# Nanobody edits against the phosphocarrier protein HPr

An aspartate projects from a helix of bacterial HPr, our target, and the starting nanobody's CDR2 loop gathers around it with backbone and side-chain hydrogen bonds. Every effect on binding described here comes from a calculation on a modelled structure, with nothing measured at the bench.

Target sequence: MITKQVYVNIKTGLHARPASYFVDVASKFVSDINISFSGVTVNAKSIIGVLSLSVGEGDQVTLVVDGPDEEEALDALEKILSGEDGLLDNQVG

Starting nanobody: QVQLQESGGGLVQPGGSLRLSCAASGFTFSDYATYWVRQAPEKGLEWVSTISVLFGTKYYKDSVKGRFTVSRDNAKNTLYLQMNSLKPEDAAQYYCAALEADVYTTRKYRGQGTQVTVSS

A model of the two together, with the target as the first chain:
């Protein structure tokens, strides 16, 4: 199990498109993944859950990842939240 | 009541091919992330492939990339794994799995599996 605090560097925060991408990438991994913001913890693989957090740019979230692929999952999700994933920056399509 | 039923396993020679199927009832595959995992005797579960929940992105374990193809037929509510160029190391019980993610919890579904045997 890995726990890490991550600052969100996504101009729109975790809204519909960035939230959908985040959830979709989280769903690759068999590990349990939770995301916390402002005392609320939700399933990172739930689009309803992630949207309900209302995370904005500059907010700090906590990722908790537990499972056989936890390191890979954390690395992938941290890159999305930090703005290092070019797909969100380019708004593919 | 959710059920997953794998089929299509069997005995093949090295280099042979098999196509595994996983029929689902009680839920709609297109609403969940879906996985193939495998377990060889006295080993833990090993991830093989994923179709992601929202965009249907296909991911593969490096050792099967180029040899295995995962697919899903939403009209038949069935997940497939086409396995080509099979090796002795691929021999295992293969399971399909799905994760139903609720806001606070995850329900995990897995079938009983189908045996793949590769022998010279």
């Amino acid at each position: 199990m890995i726990t890490k605090q991550v600052y969100v560097n996504i101009k729109t925060g975790l809204h519909a498109r960035p939230a959908s991408y985040f959830v979709d990438v989280a769903s690759k991994f068999v590990s349990d993944i939770n995301i916390s913001f402002s005392g609320v913890t939700v399933n990172a693989k739930s689009i309803i859950g992630v949207l309900s957090l209302s995370v904005g740019e500059g907010d700090q979230v906590t990722l908790v990842v537990d499972g056989p692929d936890e390191e890979e999952a954390l690395d992938a999700l941290e890159k999305i939240l930090s703005g290092e994933d070019g797909l969100l920056d380019n708004q593919v399509g | 009541q959710v059920q997953l039923q794998e089929s299509g396993g069997g005995l093949v020679q090295p280099g042979g091919s098999l196509r595994l199927s996983c029929a689902a009832s009680g839920f709609t595959f297109s609403d969940y992330a879906t996985y193939w995992v495998r377990q060889a005797p006295e080993k833990g579960l090993e991830w093989v492939s994923t179709i992601s929940v929202l965009f249907g992105t296909k991911y593969y374990k490096d050792s099967v990339k180029g040899r295995f193809t995962v697919s899903r037929d939403n009209a038949k509510n069935t997940l497939y794994l086409q396995m080509n160029s099979l090796k002795p190391e691929d021999a295992a019980q293969y399971y399909c799995a799905a994760l139903e993610a609720d806001v606070y919890t995850t329900r995990k579904y897995r079938g009983q599996g189908t045996q793949v045997t590769v022998s010279s």

Numbering runs sequentially along each chain, without an antibody scheme. The aspartate is target Asp24. One helical turn on, target Lys28 lies against binder Trp47, Thr50 and Tyr59, while CDR3 meets a target strand at Asn43.

1. The first candidate, p.Val53Phe/p.Phe55Lys in CDR2, is computed to be unfavorable against the start. Valine rests on target Ser27 and bonds through its backbone to Asp24 and Ser27, whereas phenylalanine only grazes the target. Lys55 keeps its predecessor's contacts. Binder Leu54 lets go of target Asp24, although binder Thr57 and Tyr59 gain bonds to it. The loop seems to reseat itself, but neither edit can be blamed alone.

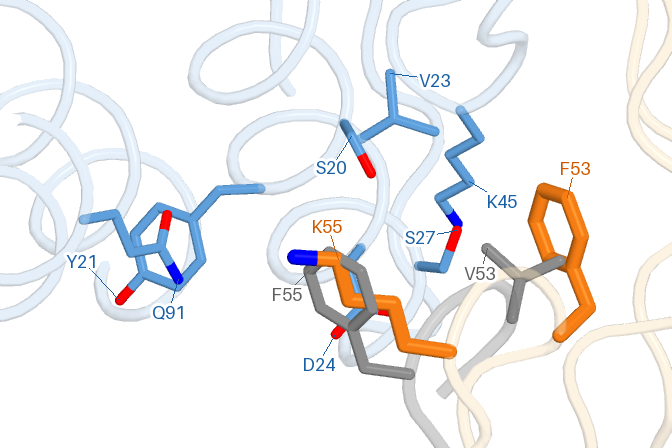
The p.Val53Phe/p.Phe55Lys edits, with old side chains in gray, new ones in orange, and target residues including Ser20, Asp24 and Ser27 in blue. In every panel, a dashed line is a polar contact in that particular model; the discussion ignores those that don't recur across predictions.

2. In CDR3, p.Asp102Tyr is computed to be strongly unfavorable. The aspartate's backbone hydrogen-bonds to target Asn43, and with tyrosine the complex cannot be placed reliably. Tyrosine has the same backbone groups, so its bulk or the lost charge may be responsible.

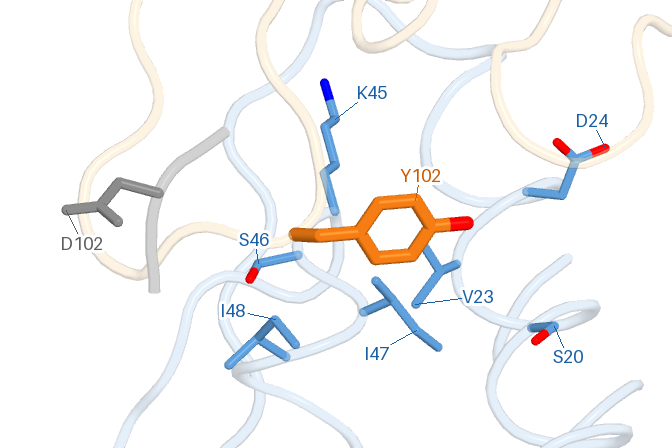
The p.Asp102Tyr edit overlaid on the earlier pose, near target Asp24, Lys45 and Ile48.

3. The CDR3 pair p.Ala101His/p.Tyr104Thr is computed to be unfavorable. Histidine leans on target Lys45 as alanine does, and binder position 104 stays in marginal contact around target Thr41 and Asn43. Such similar contacts leave the loss unexplained.

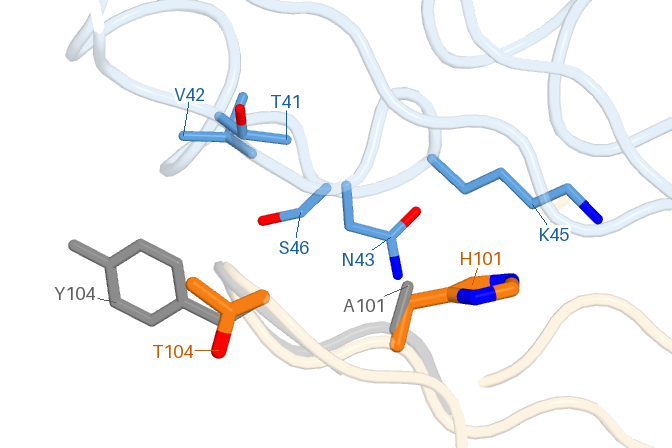
The p.Ala101His/p.Tyr104Thr edits beside target Thr41, Asn43 and Lys45.

4. For p.Lys58Pro, the computed effect is strongly unfavorable. This CDR2 lysine has no consistent target contact, yet the proline variant has no dependable docking. Proline removes a backbone NH and restricts the chain, which could distort the segment carrying binder Tyr59 against target Lys28.

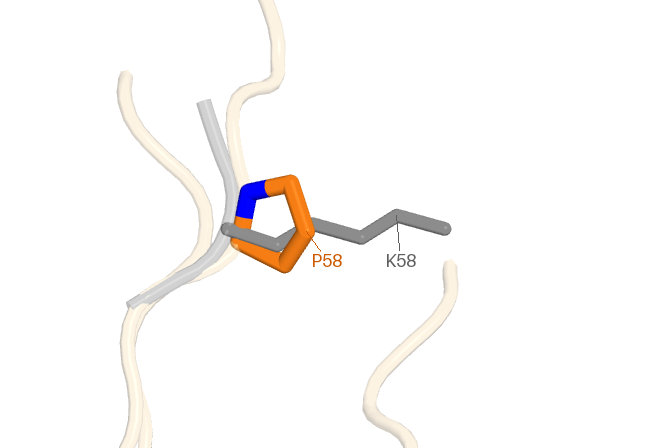
The p.Lys58Pro edit overlaid on the earlier pose, with no target residue near enough to draw.

5. The CDR1 edit p.Tyr35Gln is computed to be strongly unfavorable. Tyrosine hydrogen-bonds to the target backbone at Ser27 and Phe29 and lies against Val30. With glutamine, the binding arrangement becomes uncertain. An amide can form hydrogen bonds too, but probably cannot replace the ring's rigid reach and packing surface.

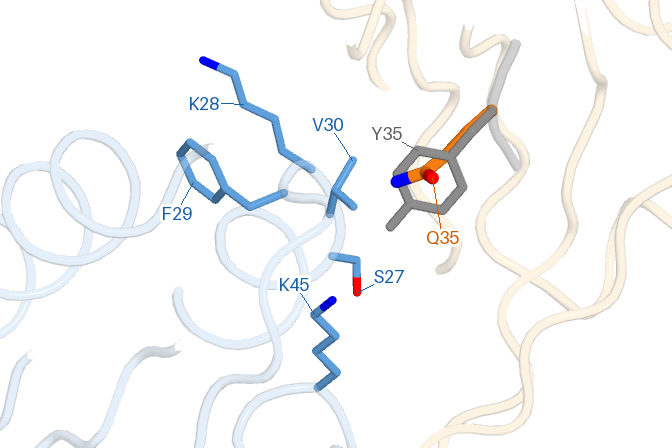
The p.Tyr35Gln edit with target Ser27, Phe29 and Val30.

6. Near the base of CDR3, p.Leu99Gln is computed to be favorable. Leucine merely brushes target Phe29 and Lys45, while glutamine hydrogen-bonds to target Lys45 and the backbone of Val30. A side chain of similar size apparently now satisfies polar groups that a hydrocarbon cannot. This candidate becomes the running best.

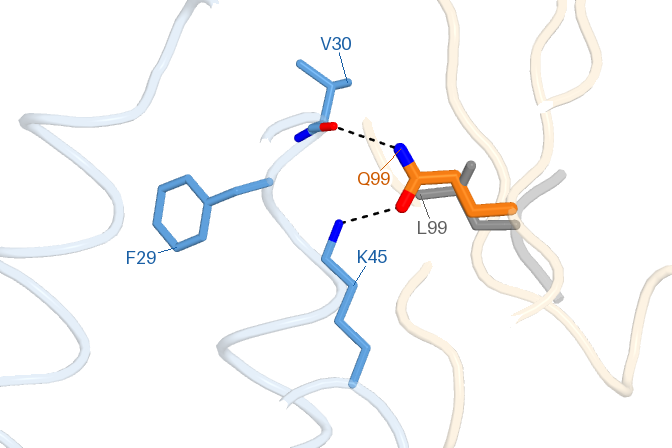
The p.Leu99Gln edit with target Phe29, Val30 and Lys45.

7. On that background, p.Val53Leu is computed to be about neutral. The CDR2 backbone keeps its bond to target Ser27, but packing on that serine fades, as does binder Ser52's packing against target Asp24. Those contacts seem to count for little, and valine stays.

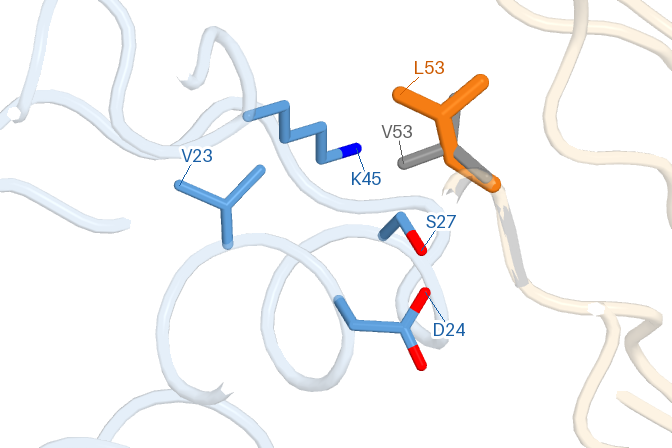
The p.Val53Leu edit beside target Val23, Asp24 and Ser27.

8. Removing a CDR3 methyl group with p.Thr106Ser is computed to be unfavorable. Both residues hydrogen-bond to target Asn43. Elsewhere, binder Leu54 picks up target Ile47 and binder Ser52 loses its packing against target Asp24. None of this clearly explains the result, though threonine's branching may hold the hydroxyl in position.

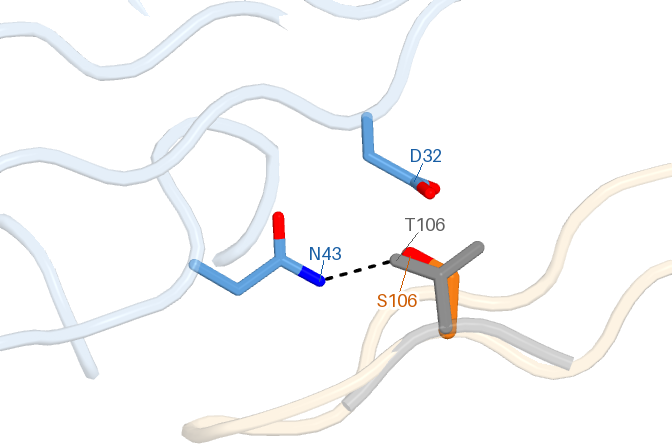
The p.Thr106Ser edit with target Asp32 and Asn43.

9. With p.Val103Met, computed binding is essentially unchanged. The backbone pairing between CDR3 and target Asn43 survives, and methionine still covers target Val42 and Gly49, though it gives up Ile48. This nonpolar patch appears to accept either shape. The running best keeps valine.

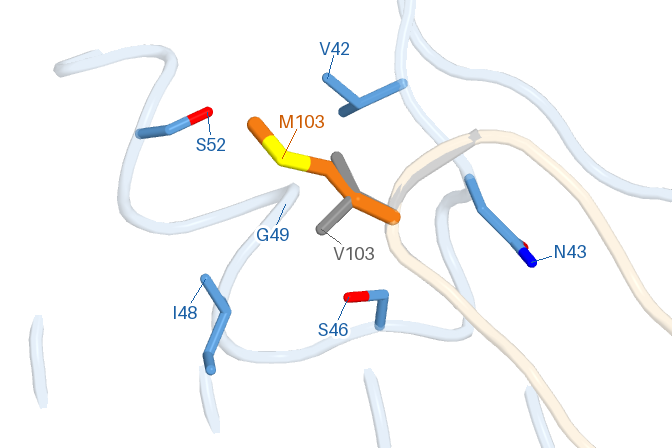
The p.Val103Met edit among target Val42, Asn43, Ile48 and Gly49.

10. Together, the CDR3 edits p.Glu100Lys/p.Thr105Gly are computed to be favorable. Position 100 has no stable target contact with either charge, and glycine preserves threonine's backbone bond to target Asn43. The contact changes lie elsewhere: binder Trp47 gains a bond to the target Lys28 backbone and binder Tyr59 to target Asp24, while binder Tyr35 loses its bond to target Phe29, and binder Ala33 and Ser52 lose some packing. Altered charge or loop flexibility may let the nanobody settle differently. The edits cannot be separated, and both enter the running best.

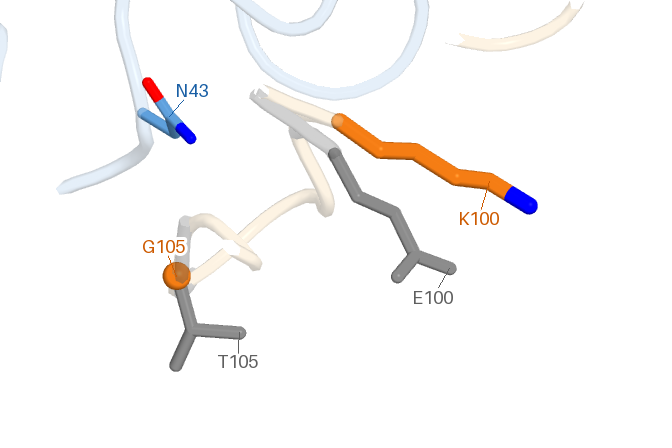
The p.Glu100Lys/p.Thr105Gly edits with target Asn43.

11. The candidate p.Tyr35Val/p.Gly105Tyr is computed to be unfavorable. Valine still touches target Val30, but loses tyrosine's bond to the Ser27 backbone and its packing against Phe29. Tyr105 retains the backbone bond to target Asn43. Binder Gln99 trades its bonds to target Val30 and Lys45 for one to the Phe29 backbone, and binder Val103 leaves target Gly49. Losing the ring at 35 is a plausible cause, given candidate 5, but bulk at 105 may contribute.

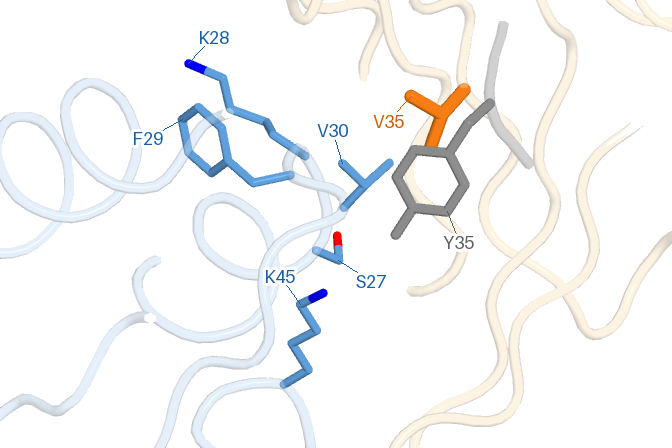
The p.Tyr35Val edit with target Ser27, Phe29 and Val30.

12. In CDR2, p.Thr50Ser/p.Tyr59Arg is computed to be strongly unfavorable. Both original residues lie against target Lys28, with threonine bonding to its backbone and tyrosine to target Asp24. The variant yields no trustworthy complex. The pair removes nonpolar surface and brings a positive charge near that lysine, and either change could be costly.

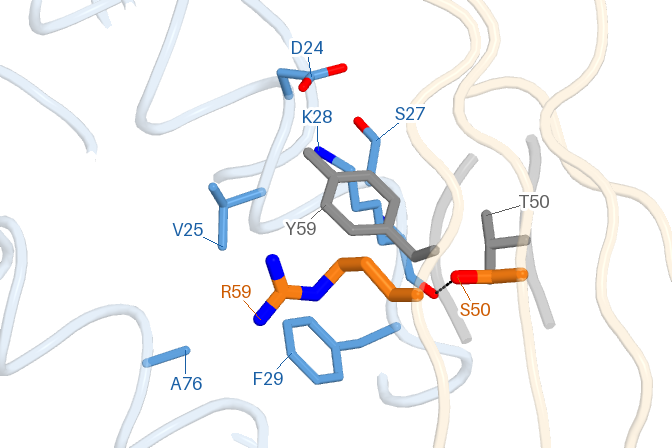
The p.Thr50Ser/p.Tyr59Arg edits around target Asp24, Ser27 and Lys28.

13. For p.Phe55Trp/p.Tyr104Gly, the computed outcome is unfavorable. Tryptophan keeps phenylalanine's contacts, adds a hydrogen bond to target Ser20 and reaches target Tyr21. Glycine loses tyrosine's faint contacts with target Thr41 and Val42. Both candidates that replace binder Tyr104 fare worse, so it may support the shape of CDR3, but neither isolates it, and tryptophan's own effect is unknown.

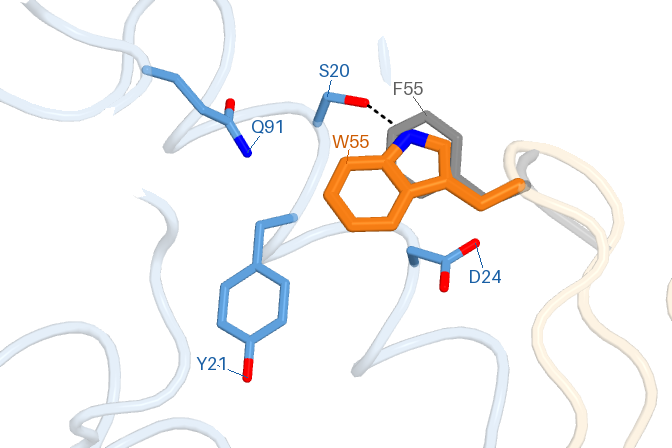
The p.Phe55Trp edit beside target Ser20, Tyr21 and Asp24.

14. The CDR1 edit p.Ala33Asn is computed to be favorable. Alanine and asparagine both only skim target Ser27, and no new hydrogen bond appears, so the contacts do not account for the gain. Asn33 joins the running best.

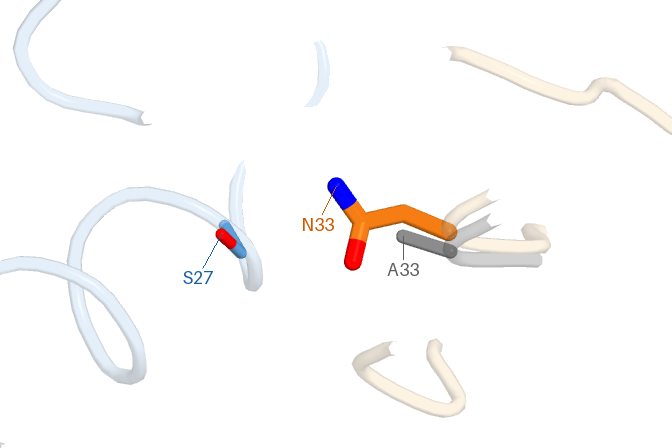
The p.Ala33Asn edit next to target Ser27.

15. By itself, p.Thr50Asn is computed to be strongly unfavorable. Asparagine still lies against target Lys28, but its hydrogen bond moves from that residue's backbone to the backbone of Ser27. Binder Phe55 also loses its backbone bond to target Asp24. The longer side chain probably nudges CDR2 out of alignment with the helix.

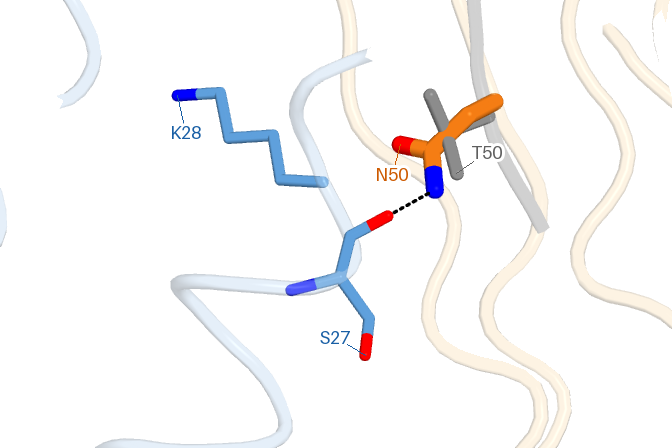
The p.Thr50Asn edit with target Ser27 and Lys28.

16. Back in CDR3, p.Gln99Tyr is computed to be unfavorable. Tyrosine presses against target Ser27 and Lys45 and bonds to the Ser27 backbone, but forfeits glutamine's hydrogen bonds to target Val30 and Lys45. Since leucine also trails glutamine, the amide's particular bonds seem to matter more than bulk.

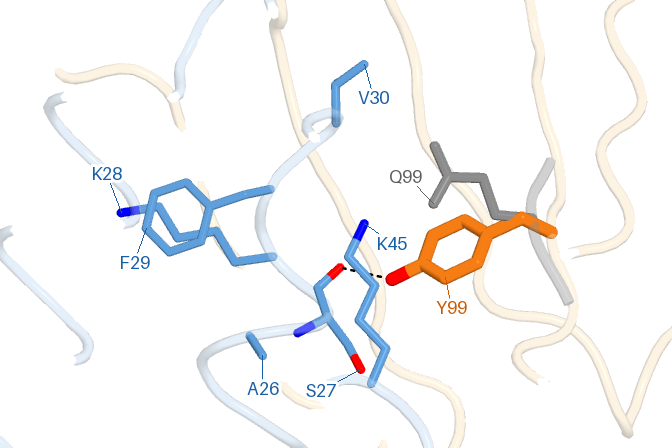
The p.Gln99Tyr edit among target Ser27, Val30 and Lys45.

The best design overall is candidate 14, carrying p.Ala33Asn/p.Leu99Gln/p.Glu100Lys/p.Thr105Gly. It is computed to be far more favorable than the start, and its interface is predicted with confidence.

Final sequence: QVQLQESGGGLVQPGGSLRLSCAASGFTFSDYNTYWVRQAPEKGLEWVSTISVLFGTKYYKDSVKGRFTVSRDNAKNTLYLQMNSLKPEDAAQYYCAAQKADVYGTRKYRGQGTQVTVSS

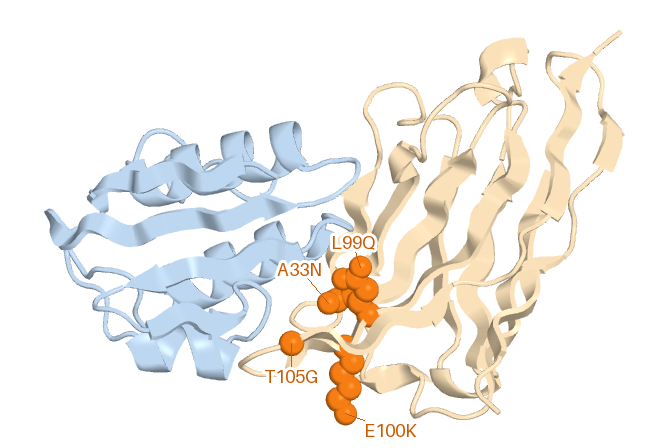
The whole final complex, with the target in pale blue, the binder in pale orange and side chains that differ from the start as orange spheres.

Along HPr's helix, the predictions favor closely placed hydrogen bonds surrounded by packing. Target Asp24 takes hydroxyls from binder Ser52, Thr57 and Tyr59 and a backbone bond from Phe55, with nonpolar Leu54 alongside. Target Lys28 is best served by aromatic binder Trp47 and Tyr59 and a short, branched threonine at 50. Around the target's Phe29 and Val30 loop, the binder does best with tyrosine at 35 and glutamine at 99, which bridges to target Lys45.

At the target strand, the predictions favor CDR3 backbone bonds to Asn43, threonine at binder 106, and a nonpolar valine or methionine at 103, while binder Lys108 keeps a salt bridge to target Asp32. They also prefer binder Asn33 and the Lys100/Gly105 pair, for less evident reasons. They disfavor proline at binder 58, tyrosine at 99 or 102, and the tested replacements of Tyr35 and Thr50, and they suggest caution in removing Tyr104, however lightly it meets the target.